Scientist: The target is a bacterial ArsC family transcriptional regulator: MNIQIIGTKKCKDTQKVERFFKDRSIKYHFADLKERGISVGELNKISSGRDPEDLINKNSVTFKKKNFIYMDYNPLEEILEHPDLLVTPIIRSGNRVIIGFDQKAIKSLIEE

The starting nanobody, numbered sequentially rather than by an antibody scheme, is: EVQLVESGGGLVQAGGSLRLSCVASGITISSNSMAWYRQPPGNERDWVATIRGDKTYYADSVKGRFTVSRDNAKNTLYLQMNSLEPEDTATYYCWDDDNLIWGQGTLVTVSS

Modelled complex:
Amino acid sequence: MNIQIIGTKKCKDTQKVERFFKDRSIKYHFADLKERGISVGELNKISSGRDPEDLINKNSVTFKKKNFIYMDYNPLEEILEHPDLLVTPIIRSGNRVIIGFDQKAIKSLIEE
Amino acid sequence: EVQLVESGGGLVQAGGSLRLSCVASGITISSNSMAWYRQPPGNERDWVATIRGDKTYYADSVKGRFTVSRDNAKNTLYLQMNSLEPEDTATYYCWDDDNLIWGQGTLVTVSS
Repeated sequence: MNIQIIGTKKCKDTQKVERFFKDRSIKYHFADLKERGISVGELNKISSGRDPEDLINKNSVTFKKKNFIYMDYNPLEEILEHPDLLVTPIIRSGNRVIIGFDQKAIKSLIEE
Repeated sequence: EVQLVESGGGLVQAGGSLRLSCVASGITISSNSMAWYRQPPGNERDWVATIRGDKTYYADSVKGRFTVSRDNAKNTLYLQMNSLEPEDTATYYCWDDDNLIWGQGTLVTVSS
């Protein structure tokens, strides 16, 4: 089972997911969103079956700066250009995608 | 069956150079986000470099010394490692971000 965590080093929920796996000796690899952003392929798999708006971090500096609250925009295109718009952490394994520190979902993932 | 197979590891003296290869089979990697990771003895896997289209990204510890590239005709990912230091000693793994697939790893040992 190959587990990817997409997040940032300063994101508290990202740190919680990493600790959850480390405490259980579960191997994962961390993809630092700030260092390498996100690919179209990754984002397509993350957004599959989801409302793209749910992937937007509305507390991000970029979201506030662009005033998206008051206008239409394409969430996926904006995330590709400005990766800080992406909610973190995102946990991927196989076709499973978990957003945030959802302990029930994460526990279910590692028990499968 | 999809496989990533690394090669080109070995023993090299500090200051030396080495080129790693990762041959993909069962998939075409030309449009994928591809990465190199390394696992130093007794440590976790650390991100080294990512290539996505024409863009490349590097961990701070390897910037200016390592170059990631690919040859689409050979379906092969490369890591050129220059100015090697003993701290670069690790098993190096090829990784496909899009499909969440690891290679088997190739050992690089840098002697002082």

Colleague: Every structure and outcome here is predicted, with no measurements involved.

Scientist: What consequence does D97L have for binding?

Colleague: Predicted binding becomes weaker. The binder's Asp97, in CDR3, forms a salt bridge with target Arg36 and a hydrogen bond to target Gln4. Leucine's side chain can make neither, which may be the cost, though the variant cannot be placed reliably. The starting sequence remains the working design.

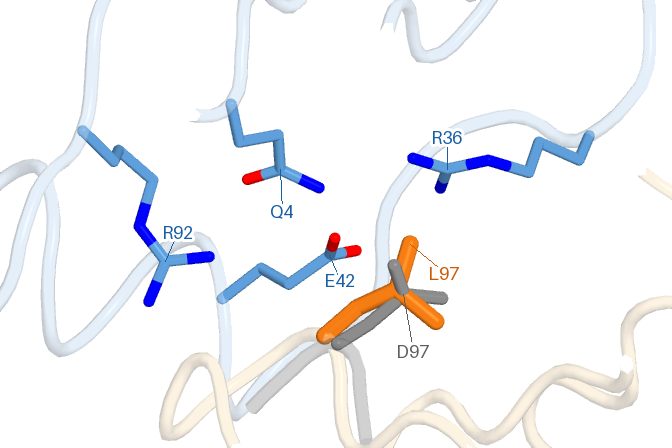
D97L beside target Gln4, Arg36, Glu42 and Arg92, with the old side chain gray, the new one orange and target residues blue. Dashes in these pictures mark polar contacts in a single prediction; only those that persist from model to model count as bonds in the text.

Scientist: Could D98S with L100E cost the binder some grip?

Colleague: Yes, the modelled grip loosens. In CDR3, Asp98 hydrogen-bonds to target Ser39, while Leu100 rests against target Gln4, Arg92 and Ser93. The variant's position is uncertain, and either mutation could be responsible.

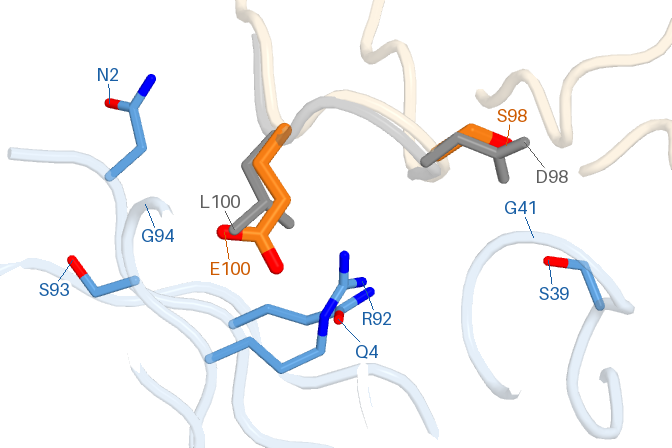
D98S and L100E laid onto the earlier pose, near target Gln4, Ser39, Arg92 and Ser93.

Scientist: Is R52E with Y57K an improvement over the working design?

Colleague: Yes, a predicted improvement, and both CDR2 mutations are kept. Arg52 bonds to the backbone of target Arg36 but puts two positive charges close together. Glu52 instead accepts backbone hydrogen bonds from target Val40 and Gly41. Lys57 bonds to the Arg36 backbone, where Tyr57 only leans on that residue. Binder Ser33 gains a bond to target Ser39, while CDR3 loses some hydrogen bonds. Relief of repulsion may help, but neither mutation is tested alone.

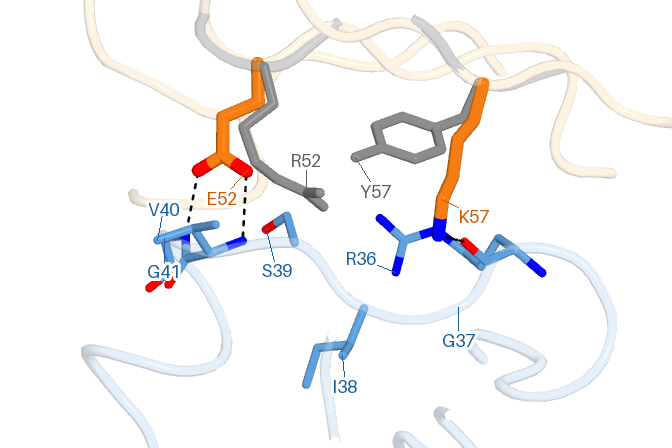
R52E and Y57K near target Arg36, Ser39, Val40 and Gly41, with the old binder laid onto the new pose.

Scientist: What do S33L and E52G together do to binding?

Colleague: It is predicted to weaken. Leu33, in CDR1, touches target Ser39 and Glu42 but gives up serine's hydrogen bond, and Gly52 makes no lasting contact. The added packing apparently cannot replace the lost polar anchors.

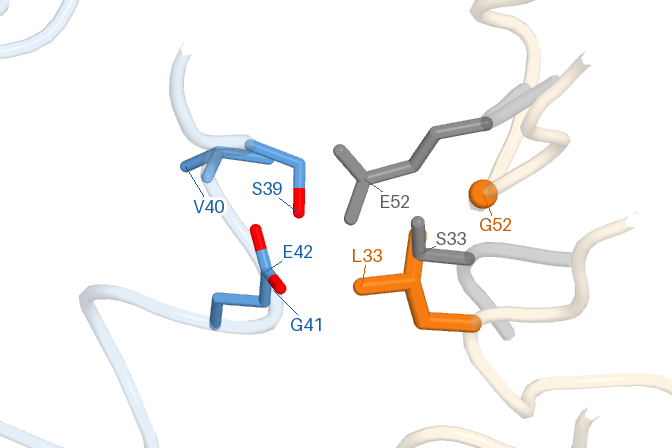
S33L and E52G beside target Ser39, Val40, Gly41 and Glu42.

Scientist: Could S33N with E52S loosen the hold?

Colleague: Yes, the computed hold loosens. Binder Asn33 finds a hydrogen bond to target Glu42, but Ser52 has no stable partner, and framework Trp47 loses contact with target Glu35 and Arg36. Serine may be too short to do glutamate's job.

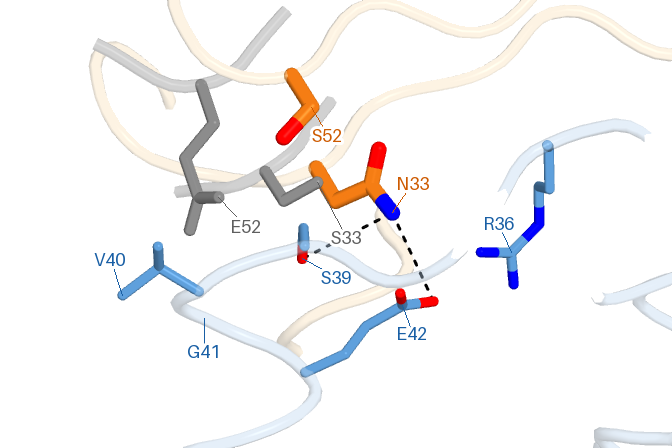
S33N and E52S beside target Arg36, Ser39, Val40 and Glu42.

Scientist: Is D97L an improvement on the present working design?

Colleague: Yes, it is predicted to be, and it carries forward. Leu97 trades the salt bridge for packing against target Arg36, keeps the backbone bond to target Arg92, and removes a negative charge beside target Glu42. Binder Ser33 switches its bond to the backbone of target Gly41. The same mutation hurts the starting design, so its value seems to depend on the CDR2 changes.

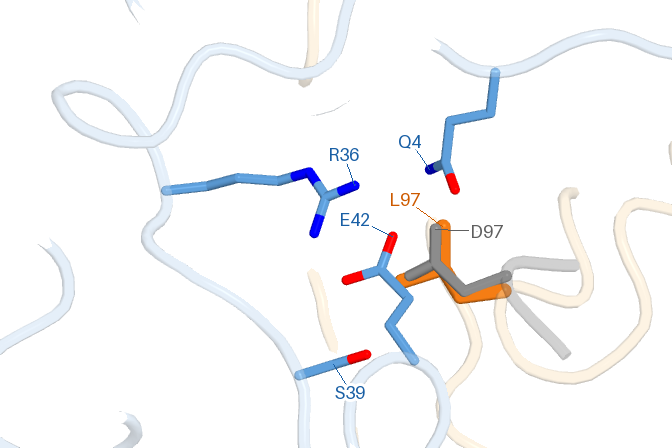
D97L among target Gln4, Arg36, Ser39 and Glu42.

Scientist: How do N32H and N99D affect binding?

Colleague: Predicted binding becomes stronger, and both join the working design. In CDR3, Asn99 only grazes target Lys45, whereas Asp99 forms a salt bridge with it. Binder position 32 has no lasting contact before or after. The bridge is the likelier explanation, though this pair cannot establish that.

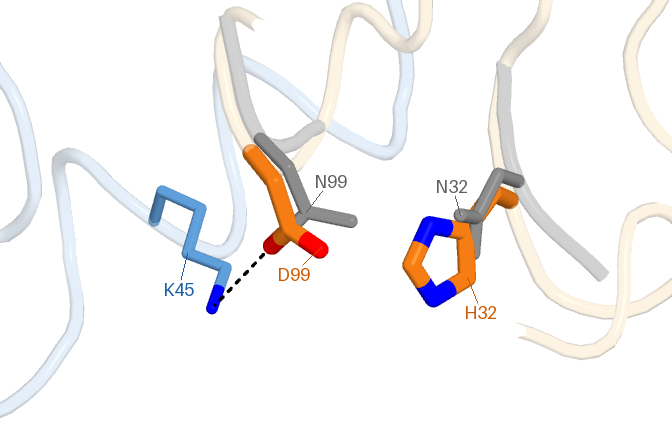
N32H and N99D, shown with target Lys45.

Scientist: Could E52V with K57E cost some grip?

Colleague: Yes, the modelled grip loosens greatly. Val52 still lies against target Ser39 and Val40, but its side chain cannot hydrogen-bond to their backbone. Glu57 only brushes target Arg36, forming no salt bridge despite the opposite charges. Binder Tyr37 and Leu97 also lose their contacts with that arginine.

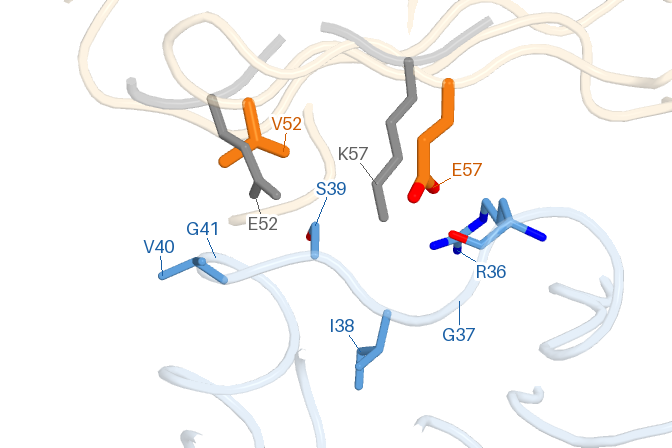
E52V and K57E beside target Arg36, Ile38, Ser39 and Val40.

Scientist: Is the variant with K57Y and L100R a step forward?

Colleague: No, it's a large predicted step backward. Arg100 bonds to the target backbone at Asn2 and Gly94, but brings positive charge near target Arg92, and Tyr57 finds no steady partner. Repulsion may contribute, along with packing lost by binder Trp95, Leu97 and Trp102.

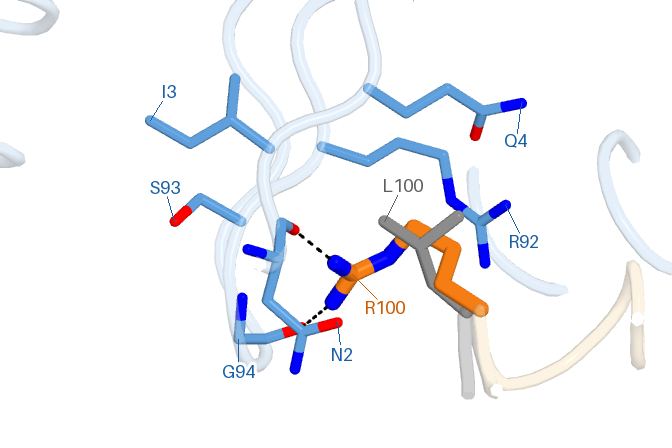
L100R beside target Asn2, Gln4, Arg92 and Gly94.

Scientist: What consequence does D99Q have?

Colleague: Binding is expected to weaken. Neutral glutamine loses the salt bridge to target Lys45 and makes no regular contact in its place. This single mutation supports the idea that the binder's negative charge matters here.

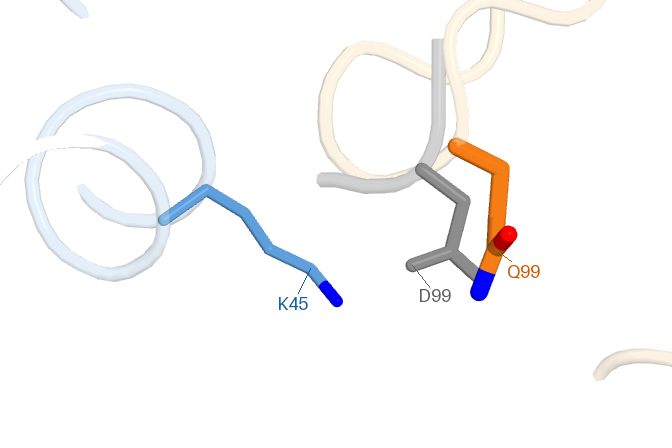
D99Q, shown with target Lys45.

Scientist: Could L100I weaken the binder's grip?

Colleague: No, the predicted grip tightens, and Ile100 is kept. Like leucine, it makes a backbone hydrogen bond to target Asn2 and sits against target Gln4 and Arg92. Its different branching may fit these strand residues better, but the contacts don't explain the gain.

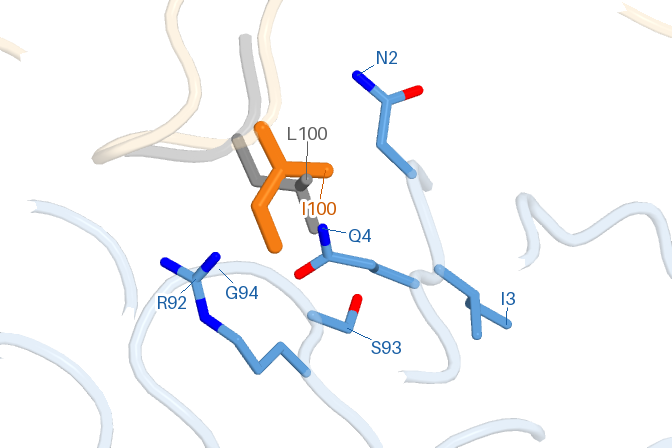
L100I beside target Asn2, Gln4, Arg92 and Ser93.

Scientist: Does L97E improve on the working design?

Colleague: No, it's a major setback in the predictions. Glu97 gains a salt bridge with target Arg36 and a hydrogen bond to target Ser39, yet returns negative charge beside target Glu42. Repulsion and the cost of stripping water from a carboxylate may outweigh those bonds.

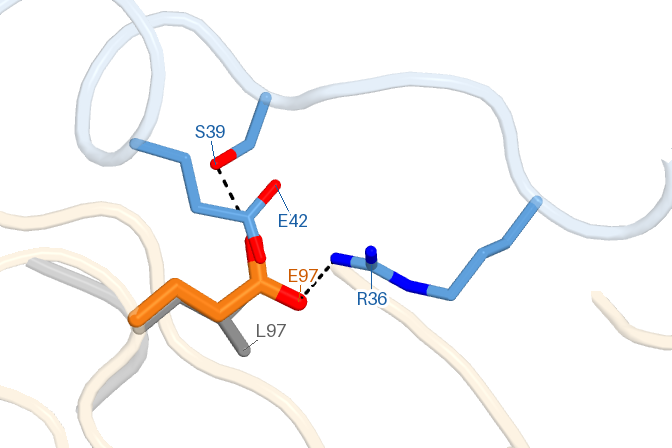
L97E among target Arg36, Ser39 and Glu42.

Scientist: What happens to binding with S33R and I101V?

Colleague: Computed binding becomes much weaker. Binder Ser33 bonds to the backbone of target Gly41, while Ile101, in CDR3, hardly reaches target Asn2. Arginine may be too bulky, but no dependable arrangement emerges to confirm that, and the mutations are not separated.

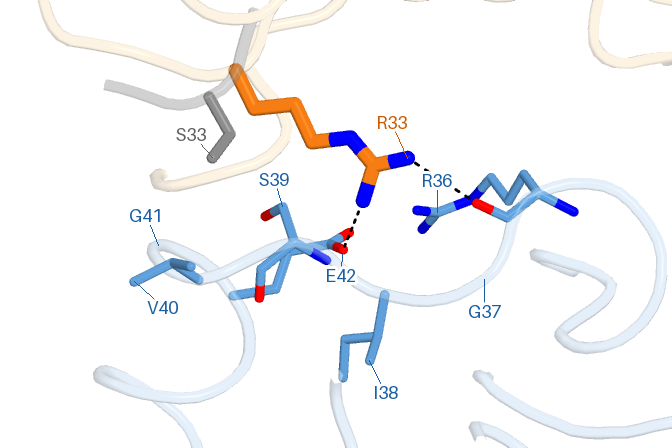
S33R beside the target stretch from Arg36 to Glu42.

Scientist: Could S33F alone cost some grip?

Colleague: Yes, the predicted grip loosens sharply. Phe33 lies against target Ser39 and Glu42 without serine's bond to Gly41, and binder Leu97 loses its packing with target Arg36 and Glu42. The ring seems to disrupt its neighbours' fit.

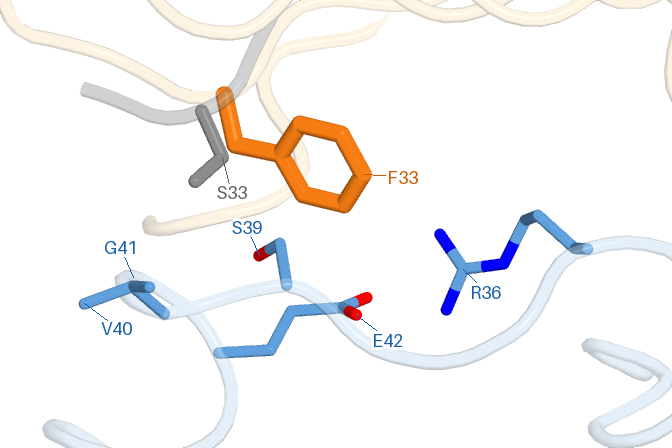
S33F near target Arg36, Ser39, Gly41 and Glu42.

Scientist: Is L97I an improvement?

Colleague: No, it's a computed step backward. Ile97 still contacts target Glu42, but touches target Ser39 in place of Arg36. The two side chains match in size and are both nonpolar, so shape probably matters.

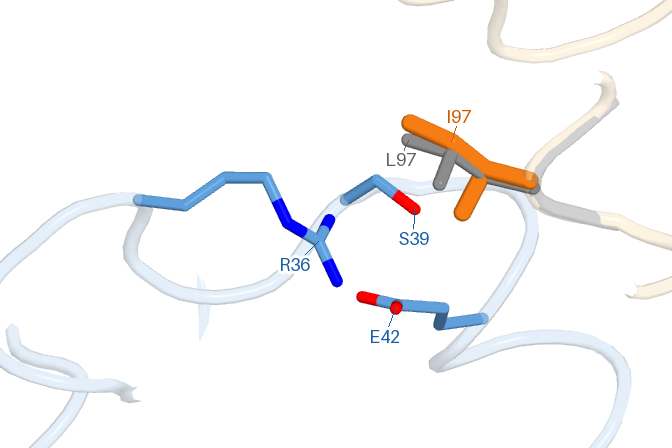
L97I among target Arg36, Ser39 and Glu42.

Scientist: What effect do S33T and L97F have together?

Colleague: Predicted binding becomes far weaker. Thr33 hydrogen-bonds to target Lys45 instead of Gly41, and Phe97 leaves target Arg36 to reach Lys45, Ile46 and Arg92. Binder Glu52 also changes partners, losing target Val40. The larger pair may shift the fit, though neither can be blamed alone.

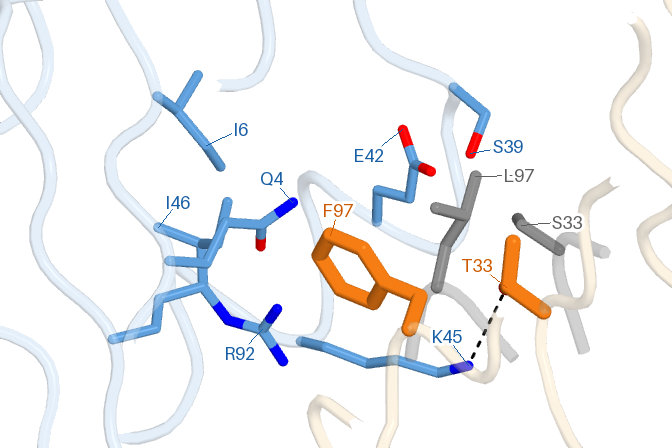
S33T and L97F near target Glu42, Lys45, Ile46 and Arg92.

Scientist: Could E52T with L97R loosen the hold?

Colleague: Yes, the modelled hold loosens severely, leaving no trustworthy placement. Thr52 may fall short of the target Val40 backbone that glutamate reaches, and Arg97 would put positive charge near target Arg36. Both ideas rest on the earlier contacts.

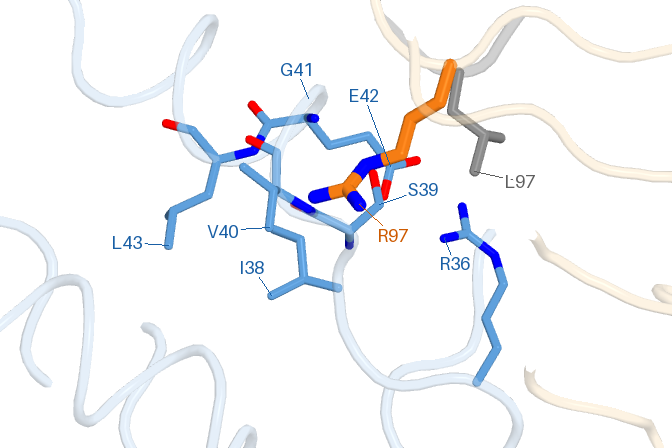
L97R laid onto the earlier pose, near target Arg36, Ser39 and Glu42.

Scientist: Is S33I better than the working design?

Colleague: No, it's predicted to be far worse. Ile33 presses against target Gly41 and Glu42 but lacks a hydroxyl for the hydrogen bond, and binder Glu52 and Leu97 both lose packing. This again suggests a site suited to a small polar residue.

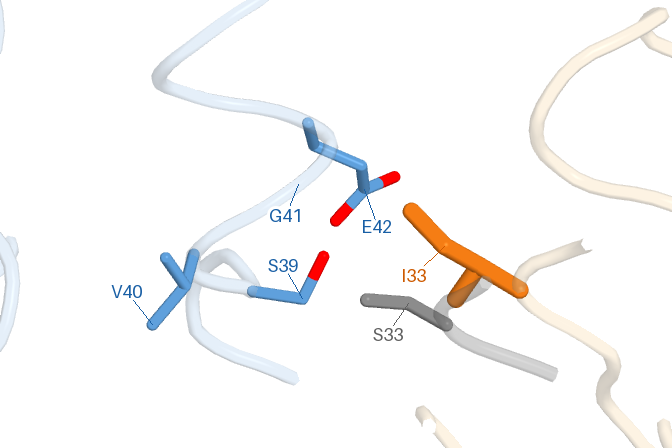
S33I beside target Ser39, Val40, Gly41 and Glu42.

Scientist: What does L97Y do to binding?

Colleague: It is expected to weaken. Tyr97 keeps leucine's partners and adds target Ser39, but binder Ile100 shifts off target Gln4 and binder Trp102 loses target Asn2. Accommodating the ring may cost fit elsewhere.

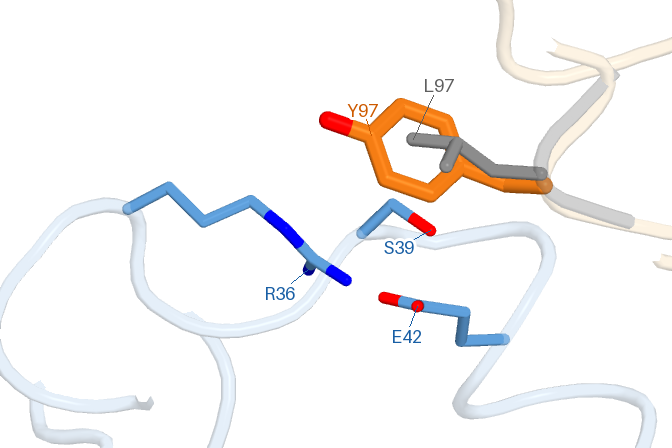
L97Y among target Arg36, Ser39 and Glu42.

Scientist: Which design is best overall?

Colleague: The one carrying N32H, R52E, Y57K, D97L, N99D and L100I. It is predicted to bind far better than the start, with a confidently modelled interface: EVQLVESGGGLVQAGGSLRLSCVASGITISSHSMAWYRQPPGNERDWVATIEGDKTKYADSVKGRFTVSRDNAKNTLYLQMNSLEPEDTATYYCWDLDDIIWGQGTLVTVSS

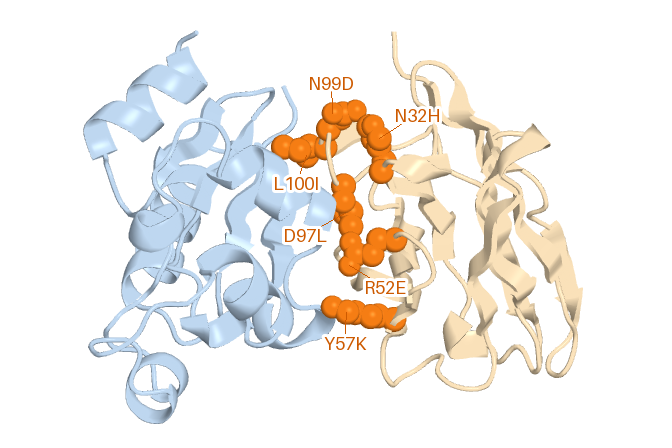
The final complex, with the target pale blue, the binder pale orange and side chains that differ from the start as orange spheres.

Scientist: So what does this target want from a binder?

Colleague: The predictions favor hydrogen bonds to the target backbone at Val40 and Gly41, supplied by the binder's long, acidic Glu52 and small Ser33. In CDR3 they favor Leu97 against target Arg36 and Glu42 once Glu52 and Lys57 are present, acidic Asp99 facing target Lys45, and branched, nonpolar Ile100 against target Gln4 and Arg92. Around these, binder Tyr37, Trp47 and Lys57 hold target Arg36, while binder Trp95, Asp98 and Trp102 meet target His29, Gly41 and Asn2, respectively.

They disfavor bulk at binder position 33, swapping Leu97 for a charged, aromatic or differently branched residue, and losing the charge at 99. Variants that shorten Glu52 or put a charge at 100 also fare worse, though always alongside another mutation.